# Mutating a nanobody against an addiction module antitoxin

The target is an addiction module antitoxin from the Microgenomates group.

Target sequence: MKLNISRSAQKDLDRIENEVVLRISTKIYQLPQNPYPAGSQKLGGNKGYRIRISKYRVIYTIDKAGKLITITKVGHRKEVYR

Starting nanobody, numbered sequentially along the chain: QVQLVESGGGLVQAGGSLRLSCVVSGSISSNDLMGWYRQAPGKQRELVAAILGSGTTDYVDSVKGRFTISKDNAKKTVYLQMNSLKPEDTADYFCNLDLYRRLVGGVWGQGTQVTVSS

The predicted pose of the binder on its target:
């Protein structure tokens, strides 16, 4: 599968510390090979999927027809659902 | 223009070691993310290890404790030390430079083949 980072998610990543971004990136780069890693959770209302990295959450969608995973939001667990 | 050249691949018996090198022509910033990826026949390319320009590293679970990513800024080279090699590590290994603002895309090398025999 291909990986895409939305403009909104890129803005999210730009304001996060480099060390945290490294850990988030390492998990994101594994999604094309394993779209449903252990601990992933489907979100209601067609909002996609969530994985957790420390205090941060990554929201992504999967387009199986286009073989595309899109990272839509990255943030602290208290803020990621806004 | 940035170019990446991998070397150090080869044939090795299970339990053996290899050190891969990725020479970078061009500038690398502290915010750039470099990584080693691998692709086995018939499989998608997968991340193996990553390093920030600042030196901080991370690894996928399947290689933790066996592989070490490092860099030498003076030589503009990123290394992957692979120890305790297993047949499932057999793949083409690629170096990637992912510019800070774009986690997708970036610059790829041509790859170097690693074959681990049982």
């Amino acid at each position: 599968m291909k990986l895409n980072i939305s403009r909104s998610a890129q803005k999210d990543l730009d304001r996060i510390e480099n060390e945290v971004v490294l850990r988030i990136s390492t998990k994101i780069y594994q999604l094309p090979q394993n779209p449903y890693p252990a601990g992933s959770q489907k979100l209601g209302g067609n909002k996609g999927y969530r994985i957790r990295i420390s205090k941060y959450r990554v929201i992504y969608t999967i387009d199986k027809a286009g073989k595309l995973i899109t990272i839509t939001k990255v943030g602290h667990r208290k803020e990621v659902y806004r | 223009q940035v170019q990446l050249v991998e070397s150090g691949g080869g044939l090795v018996q299970a339990g053996g070691s290899l050190r891969l090198s990725c020479v970078v022509s061009g500038s690398i910033s502290s915010n750039d993310l470099m990584g080693w990826y691998r692709q086995a026949p018939g499989k998608q390319r997968e991340l193996v290890a990553a390093i920030l320009g600042s030196g901080t590293t991370d690894y996928v679970d399947s290689v933790k404790g066996r592989f070490t990513i490092s860099k030498d800024n003076a030589k503009k080279t990123v290394y992957l030390q692979m120890n305790s090699l297993k047949p499932e590590d057999t793949a083409d290994y690629f170096c990637n430079l992912d510019l800070y603002r774009r986690l997708v895309g970036g610059v790829w090398g041509q790859g170097t083949q690693v074959t681990v025999s049982s």

All structures and binding effects here are computed rather than measured, and they may be mistaken.

## 1. Asp58 to Leu, Tyr100 to Asn

Changing the nanobody's Asp58 to Leu and Tyr100 to Asn is predicted to impair binding severely. Asp58, in the CDR2 loop, lies against the target's helical Leu22 and Thr26 and hydrogen-bonds to Thr26, which a leucine side chain cannot do. Tyr100, in CDR3, only grazes target Gln10 and Asp14. The mutant has no reliable pose, so the lost bond is only a plausible cause. The starting sequence remains the working design.

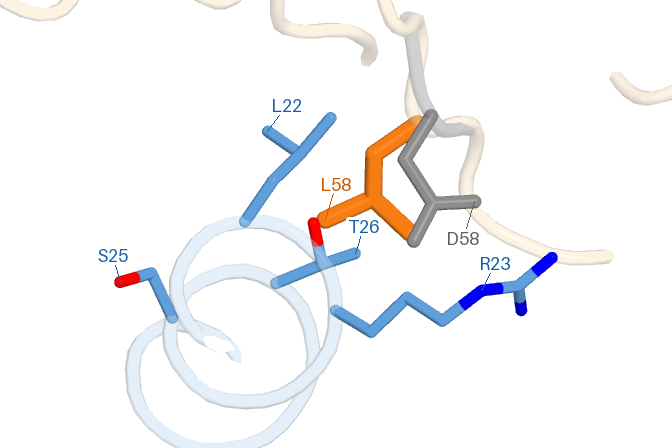
Asp58 to Leu, overlaid on the earlier pose near target Leu22, Arg23 and Thr26, with the old side chain gray, the new one orange and target residues blue. In every panel, a dashed line is a polar contact in that particular model; the text goes by what most predictions agree on, which may be fewer bonds.

## 2. Asn31 to Arg, Leu52 to Phe

With Asn31 to Arg and Leu52 to Phe, the nanobody is predicted to bind far worse. Asn31 in CDR1 hydrogen-bonds to target Asn18, while Leu52 in CDR2 rests on Asn18 and Leu22. Both replacements are larger and may crowd this patch, though the model cannot place the mutant well enough to tell. Neither is kept.

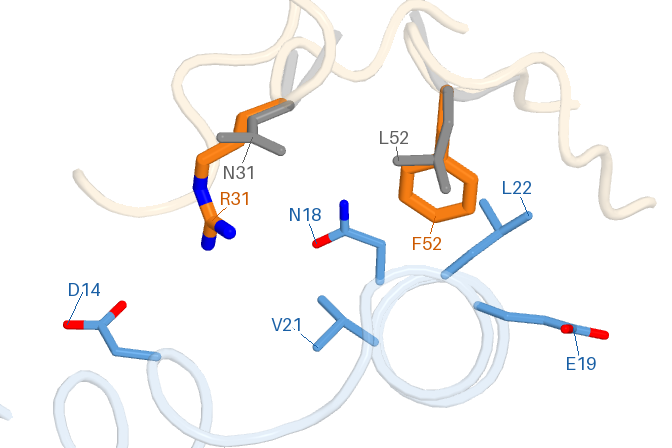
Asn31 to Arg and Leu52 to Phe, overlaid on the earlier pose around target Asn18 and Leu22.

## 3. Asp98 to Tyr, Leu103 to Arg

The mutant carrying Asp98 to Tyr and Leu103 to Arg, both in CDR3, underperforms in silico. Asp98 only brushes target Tyr29, but Leu103 nestles among Ile5, Leu13 and Tyr29, and its backbone hydrogen-bonds to Tyr29. Arginine would bring a charge into this hydrophobic patch, a likely penalty, although the mutant's pose is uncertain. The working design stands.

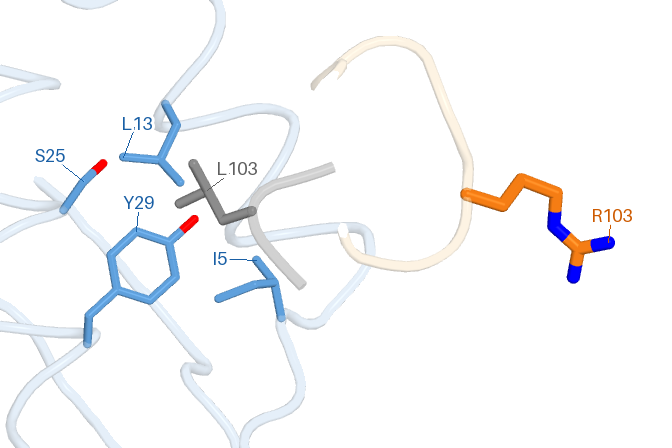
Leu103 to Arg, overlaid on the earlier pose among target Ile5, Leu13 and Tyr29.

## 4. Leu52 to Pro, Tyr100 to Trp

Predicted binding is greatly reduced by Leu52 to Pro with Tyr100 to Trp. Proline shortens the side chain that covers target Asn18 and Leu22 and constrains the CDR2 backbone. Tryptophan adds bulk where tyrosine scarcely reaches target Gln10 and Asp14. Either could be disruptive, and no dependable pose emerges. Both are dropped.

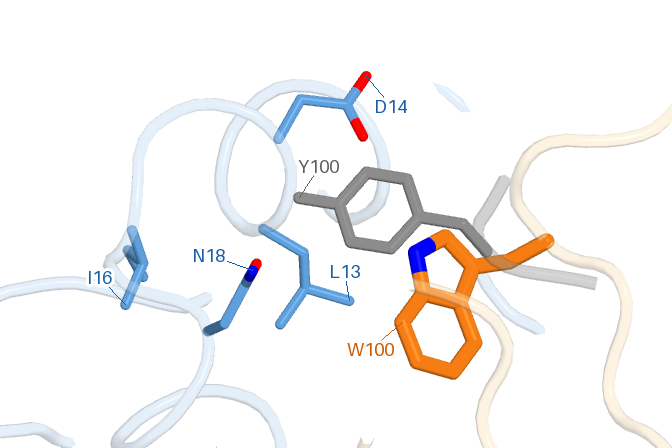
Tyr100 to Trp, overlaid on the earlier pose near target Leu13, Asp14 and Asn18.

## 5. Asp58 to Trp, Arg102 to Lys

Asp58 to Trp together with Arg102 to Lys is predicted to bind much worse. The CDR3 mutation preserves a positive charge at a position that hardly meets target Gln10. The other replaces a small hydrogen-bond partner of target Thr26 with a large ring system. That makes position 58 the likelier culprit, though the new contacts cannot be trusted. The pair is discarded.

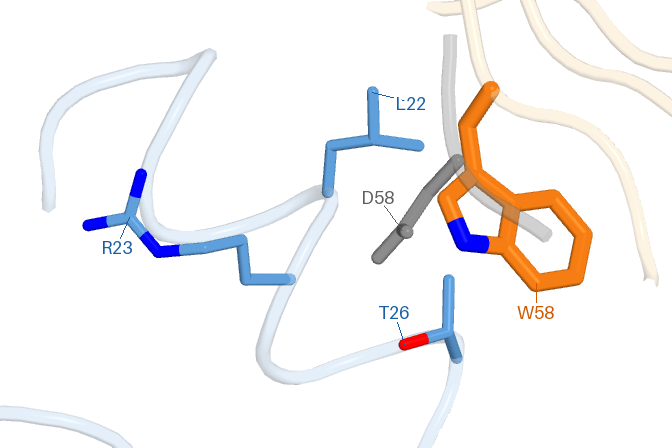
Asp58 to Trp beside target Leu22, Arg23 and Thr26.

## 6. Leu33 to Glu, Asp58 to Phe

Combining Leu33 to Glu with Asp58 to Phe sharply reduces predicted binding. Leu33 in CDR1 lightly touches target Leu22 and Ser25, so glutamate would put a charge beside a hydrophobic residue. Phenylalanine cannot keep the hydrogen bond to target Thr26. All three mutants with a hydrophobic residue at 58 lack a credible pose, which suggests a polar preference, though each has a second mutation. The working design is unchanged.

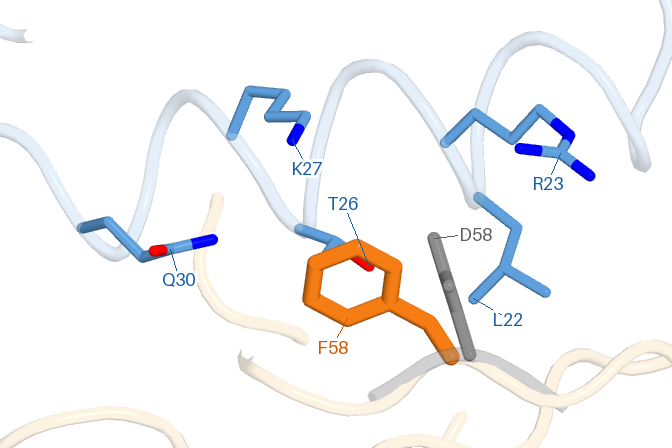
Asp58 to Phe, overlaid on the earlier pose near target Leu22, Arg23 and Thr26.

## 7. Thr56 to Ser, Arg101 to Lys

With Thr56 to Ser and Arg101 to Lys, predicted binding is improved. In CDR2, Thr56 leans on target Glu19 and Leu22, whereas serine hydrogen-bonds to Glu19. In CDR3, Arg101 makes only glancing contact with target Gln10. Lysine bonds to Gln10 through its backbone, hydrogen-bonds to the target's Asn18 and Ile16 backbone, and lies against Val21.

Lysine's compact charged tip may fit where arginine's broad one does not, but the serine could share the credit. This mutant becomes the working design.

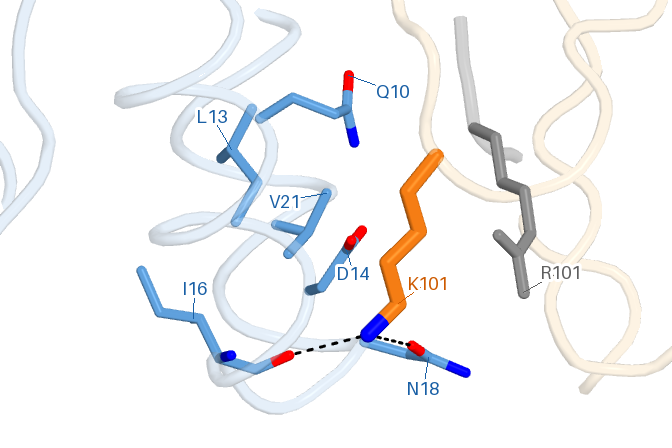
Arg101 to Lys among target Gln10, Ile16, Asn18 and Val21.

## 8. Ser56 to Tyr, Val104 to Thr

Ser56 to Tyr paired with Val104 to Thr is predicted to impair binding heavily. Tyrosine is probably too long to reproduce serine's bond to target Glu19. Val104 in CDR3 sits against Leu3 and Ile5 on a target strand, with a backbone bond to Tyr29. Threonine keeps valine's shape but offers those hydrophobic neighbors a hydroxyl in place of a methyl. The pose is too uncertain to test either idea, and neither mutation is retained.

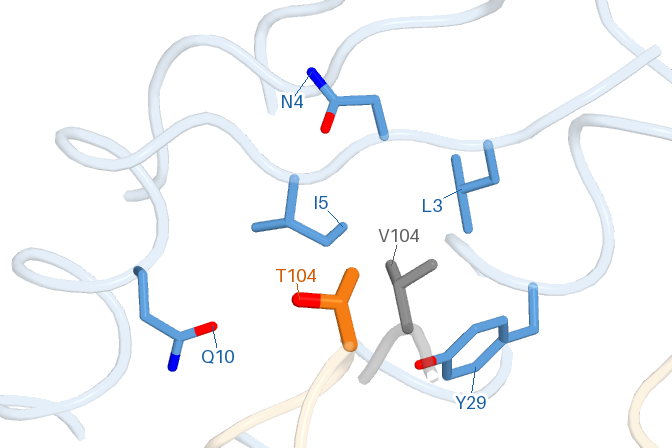
Val104 to Thr near target Leu3, Ile5 and Tyr29.

## 9. Asp58 to Glu, Asp98 to Thr

The nanobody is predicted to bind worse with Asp58 to Glu and Asp98 to Thr. In the working design, Asp58 forms a salt bridge with target Arg23 as well as its bond to Thr26. Glutamate stays against Leu22, Arg23 and Thr26 but makes neither bond, and nanobody Thr57 loses its backbone bond to Arg23. The charge is the same, so length appears to matter. Thr98 also gives up a hydrogen bond that Asp98 makes to target Tyr29. Both aspartates stay.

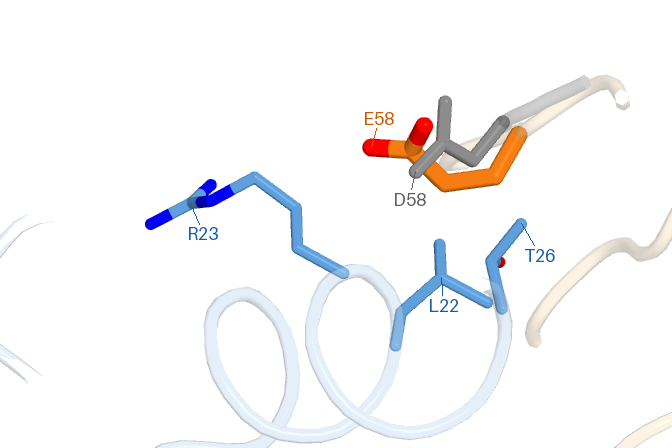
Asp58 to Glu against target Leu22, Arg23 and Thr26.

## 10. Asp32 to Tyr, Asp98 to Leu

The mutant with Asp32 to Tyr and Asp98 to Leu outperforms the working design in silico. Position 32 in CDR1 has no stable target contact before or after, and Leu98 merely skims target Tyr29 where aspartate hydrogen-bonded. Elsewhere, nanobody Leu103 gains contact with target Val21, while Lys101 loses its bond to Asn18.

These contacts do not readily explain the gain, but they suggest that the bond from position 98 is dispensable. Both mutations are carried forward.

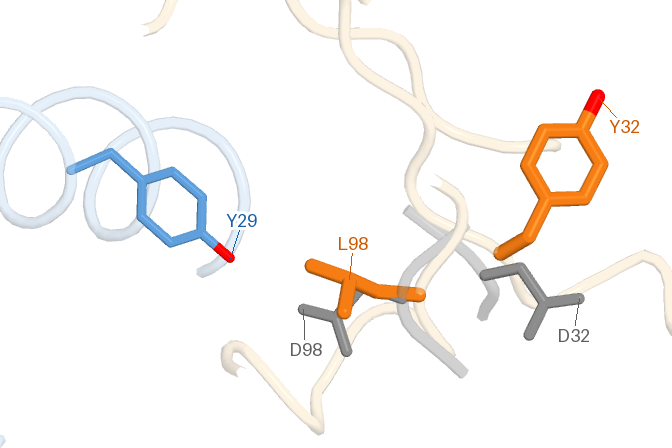
Asp32 to Tyr and Asp98 to Leu, shown with target Tyr29.

## 11. Leu52 to Ile, Tyr100 to Asp

Making Leu52 to Ile and Tyr100 to Asp is predicted to improve binding. Isoleucine keeps leucine's contacts with target Asn18 and Leu22 but lets go of Glu19. Asp100 lightly touches target Gln10 and Asp14, where Tyr100 no longer has a lasting contact. Nanobody Leu33 now settles against Leu22, and framework Glu46 loses touch with target Gln33.

Snugger packing around Leu22 may be the benefit, although the two mutations cannot be separated. Both join the working design.

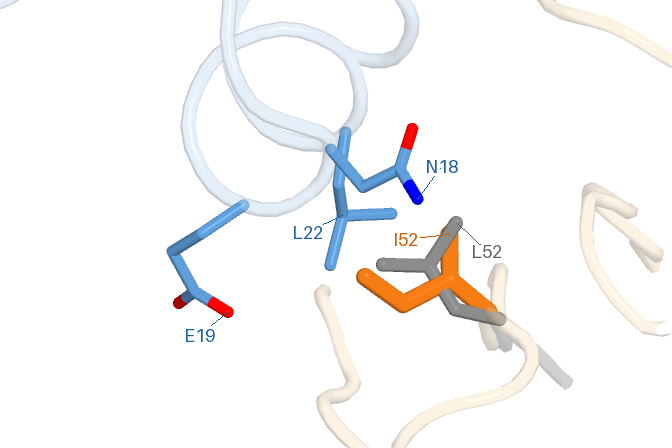
Leu52 to Ile beside target Asn18, Glu19 and Leu22.

## 12. Lys101 to Arg, Arg102 to Leu

Predicted binding falls steeply with Lys101 to Arg and Arg102 to Leu. Lys101 bonds to target Gln10 and the backbones of Asp14 and Ile16 and rests on Val21, while Arg102 lies against Gln10. Neither replacement holds any steady contact. Nanobody Leu103 also leaves target Leu13, Val21 and Ser25, and new contacts from Glu46 to Gln33 and Leu98 to Tyr29 apparently do not compensate. As in mutant 7, positive charge alone seems insufficient at 101. The working design is kept.

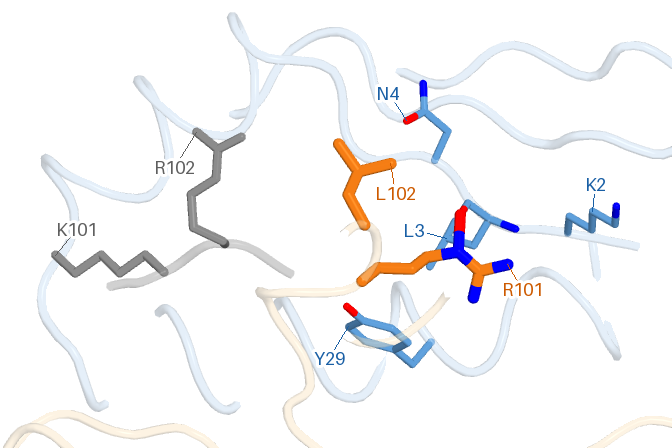
Lys101 to Arg and Arg102 to Leu, with the earlier nanobody overlaid on the new pose near target Lys2, Leu3, Asn4 and Tyr29.

## 13. Leu98 to Asn, Arg102 to Tyr

A mutant bearing Leu98 to Asn and Arg102 to Tyr underperforms by a wide margin in silico. Asn98 loses leucine's faint contact with target Tyr29. Tyr102 keeps arginine's contact with target Gln10 and adds packing and a hydrogen bond to Asp14. However, Lys101 loses its bonds to Gln10 and the Asp14 backbone, and Leu33 comes away from Leu22. The new bond may come at the cost of a more valuable network next door. Neither mutation is adopted.

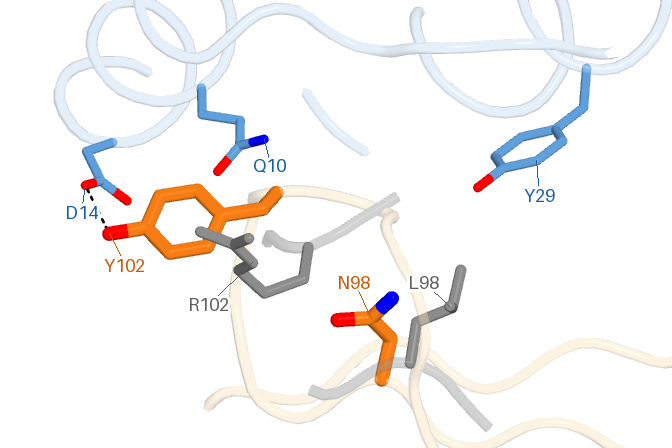
Leu98 to Asn and Arg102 to Tyr near target Gln10, Asp14 and Tyr29.

## 14. Lys101 to Phe, Leu103 to Trp

Lys101 to Phe with Leu103 to Trp is predicted to bind far worse. Phenylalanine lacks lysine's hydrogen-bonding tip and only grazes target Asp14. Trp103 retains neither leucine's packing with target Leu13, Val21 and Ser25 nor its backbone bond to Tyr29, and Val104 loses Leu3 and Ile5. The rings seem too bulky for this stretch of CDR3 to seat. Both are set aside.

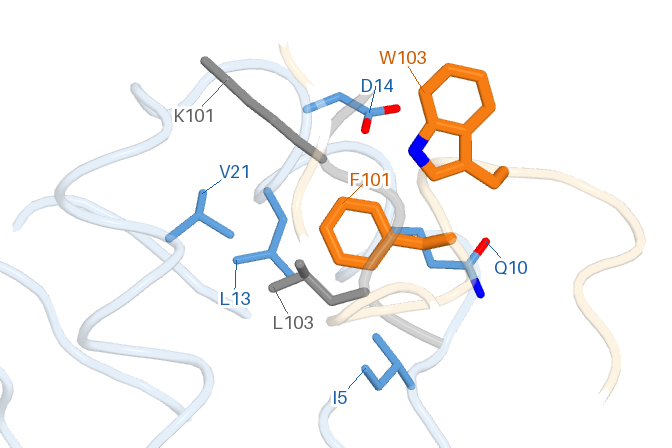
Lys101 to Phe and Leu103 to Trp, with the earlier nanobody overlaid on the new pose near target Leu13, Asp14 and Val21.

## 15. Thr57 to Ser, Asp58 to Ser

Changing Thr57 to Ser and Asp58 to Ser reduces predicted binding. Ser57 loses threonine's backbone bond to target Arg23 and only brushes Leu22. Ser58 still meets target Leu22 and hydrogen-bonds to Thr26, but it is uncharged and cannot form the salt bridge. As in mutant 9, both links to Arg23 disappear, which suggests that they matter. The working design stays as it is.

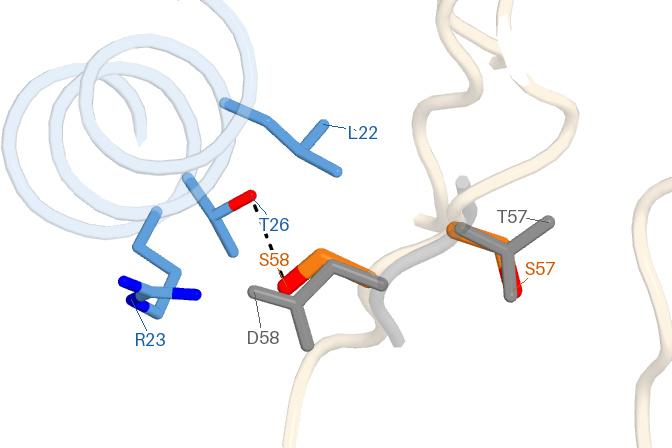
Thr57 to Ser and Asp58 to Ser beside target Leu22, Arg23 and Thr26.

## 16. Ser56 to Gly, Val104 to Thr

With Ser56 to Gly and Val104 to Thr, the nanobody is predicted to bind worse. Glycine has no hydroxyl for target Glu19 and barely reaches it or Leu22. Thr104 keeps target Ile5 but trades Leu3 for Gln10. Nanobody Tyr32 gains contacts with Asn18 and Val21, including a bond to the Asn18 backbone, while Asn31 loses its bond to Asn18 and Lys101 its bond to Gln10. Mutant 8 alters the same two positions, so their effects remain entangled. Neither mutation is kept.

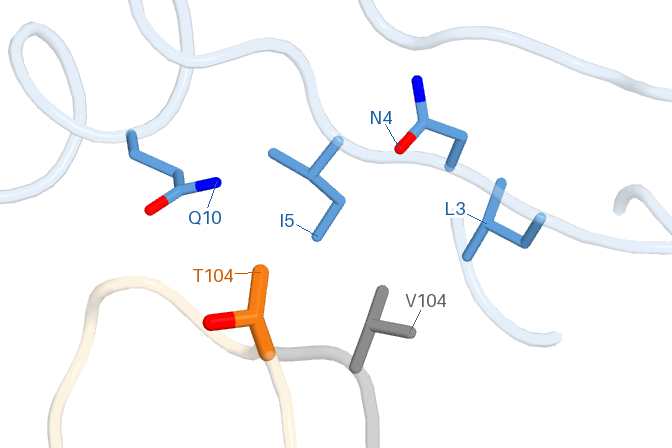
Val104 to Thr near target Leu3, Ile5 and Gln10.

## What the predictions favor

The best design is mutant 11, which is predicted to bind far better than the starting nanobody and has a confidently modelled interface. It carries Asp32 to Tyr, Leu52 to Ile, Thr56 to Ser, Asp98 to Leu, Tyr100 to Asp and Arg101 to Lys.

Final sequence: QVQLVESGGGLVQAGGSLRLSCVVSGSISSNYLMGWYRQAPGKQRELVAAIIGSGSTDYVDSVKGRFTISKDNAKKTVYLQMNSLKPEDTADYFCNLLLDKRLVGGVWGQGTQVTVSS

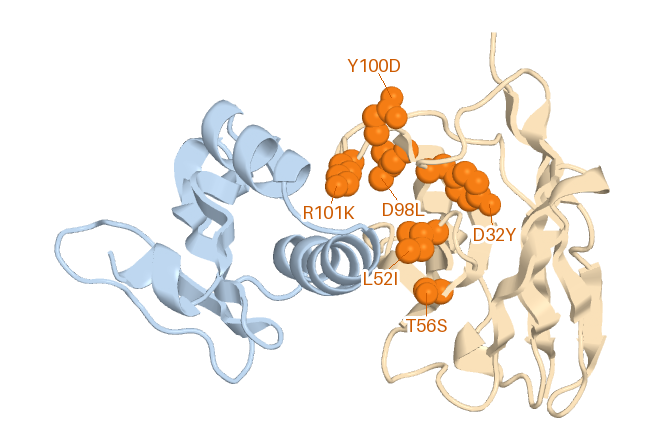
The final complex, with the target pale blue, the nanobody pale orange and side chains that differ from the start as orange spheres.

Because every mutant carries two mutations, these preferences are inferences. Along the target's helical face, the predictions favor Asn31 bonding to Asn18, aliphatic Leu33 and Ile52 covering Leu22, and a small hydroxyl at 56 for Glu19. They also favor Thr57 and a short acid, Asp58, which together hold target Arg23 and Thr26. Framework Arg45, Leu47 and Val60 extend the interface toward target Tyr29, Gln30 and Gln33, but none is tested.

In CDR3, they favor Lys101 reaching the target backbone at Asp14 and Ile16, with Arg102 against Gln10. Modest hydrophobic side chains come next: Leu103 for target Leu13 and Val21, and Val104 for Leu3 and Ile5. Tyr32, Leu98 and Asp100 accompany predicted gains but make little direct contact.

The predictions disfavor aromatic rings at 52, 56, 58 and 101 through 103, proline at 52, a longer or uncharged residue at 58, and charged or polar residues at 103 and 104. They also argue against gaining a contact at the expense of the bonds to Arg23 or those made by Lys101.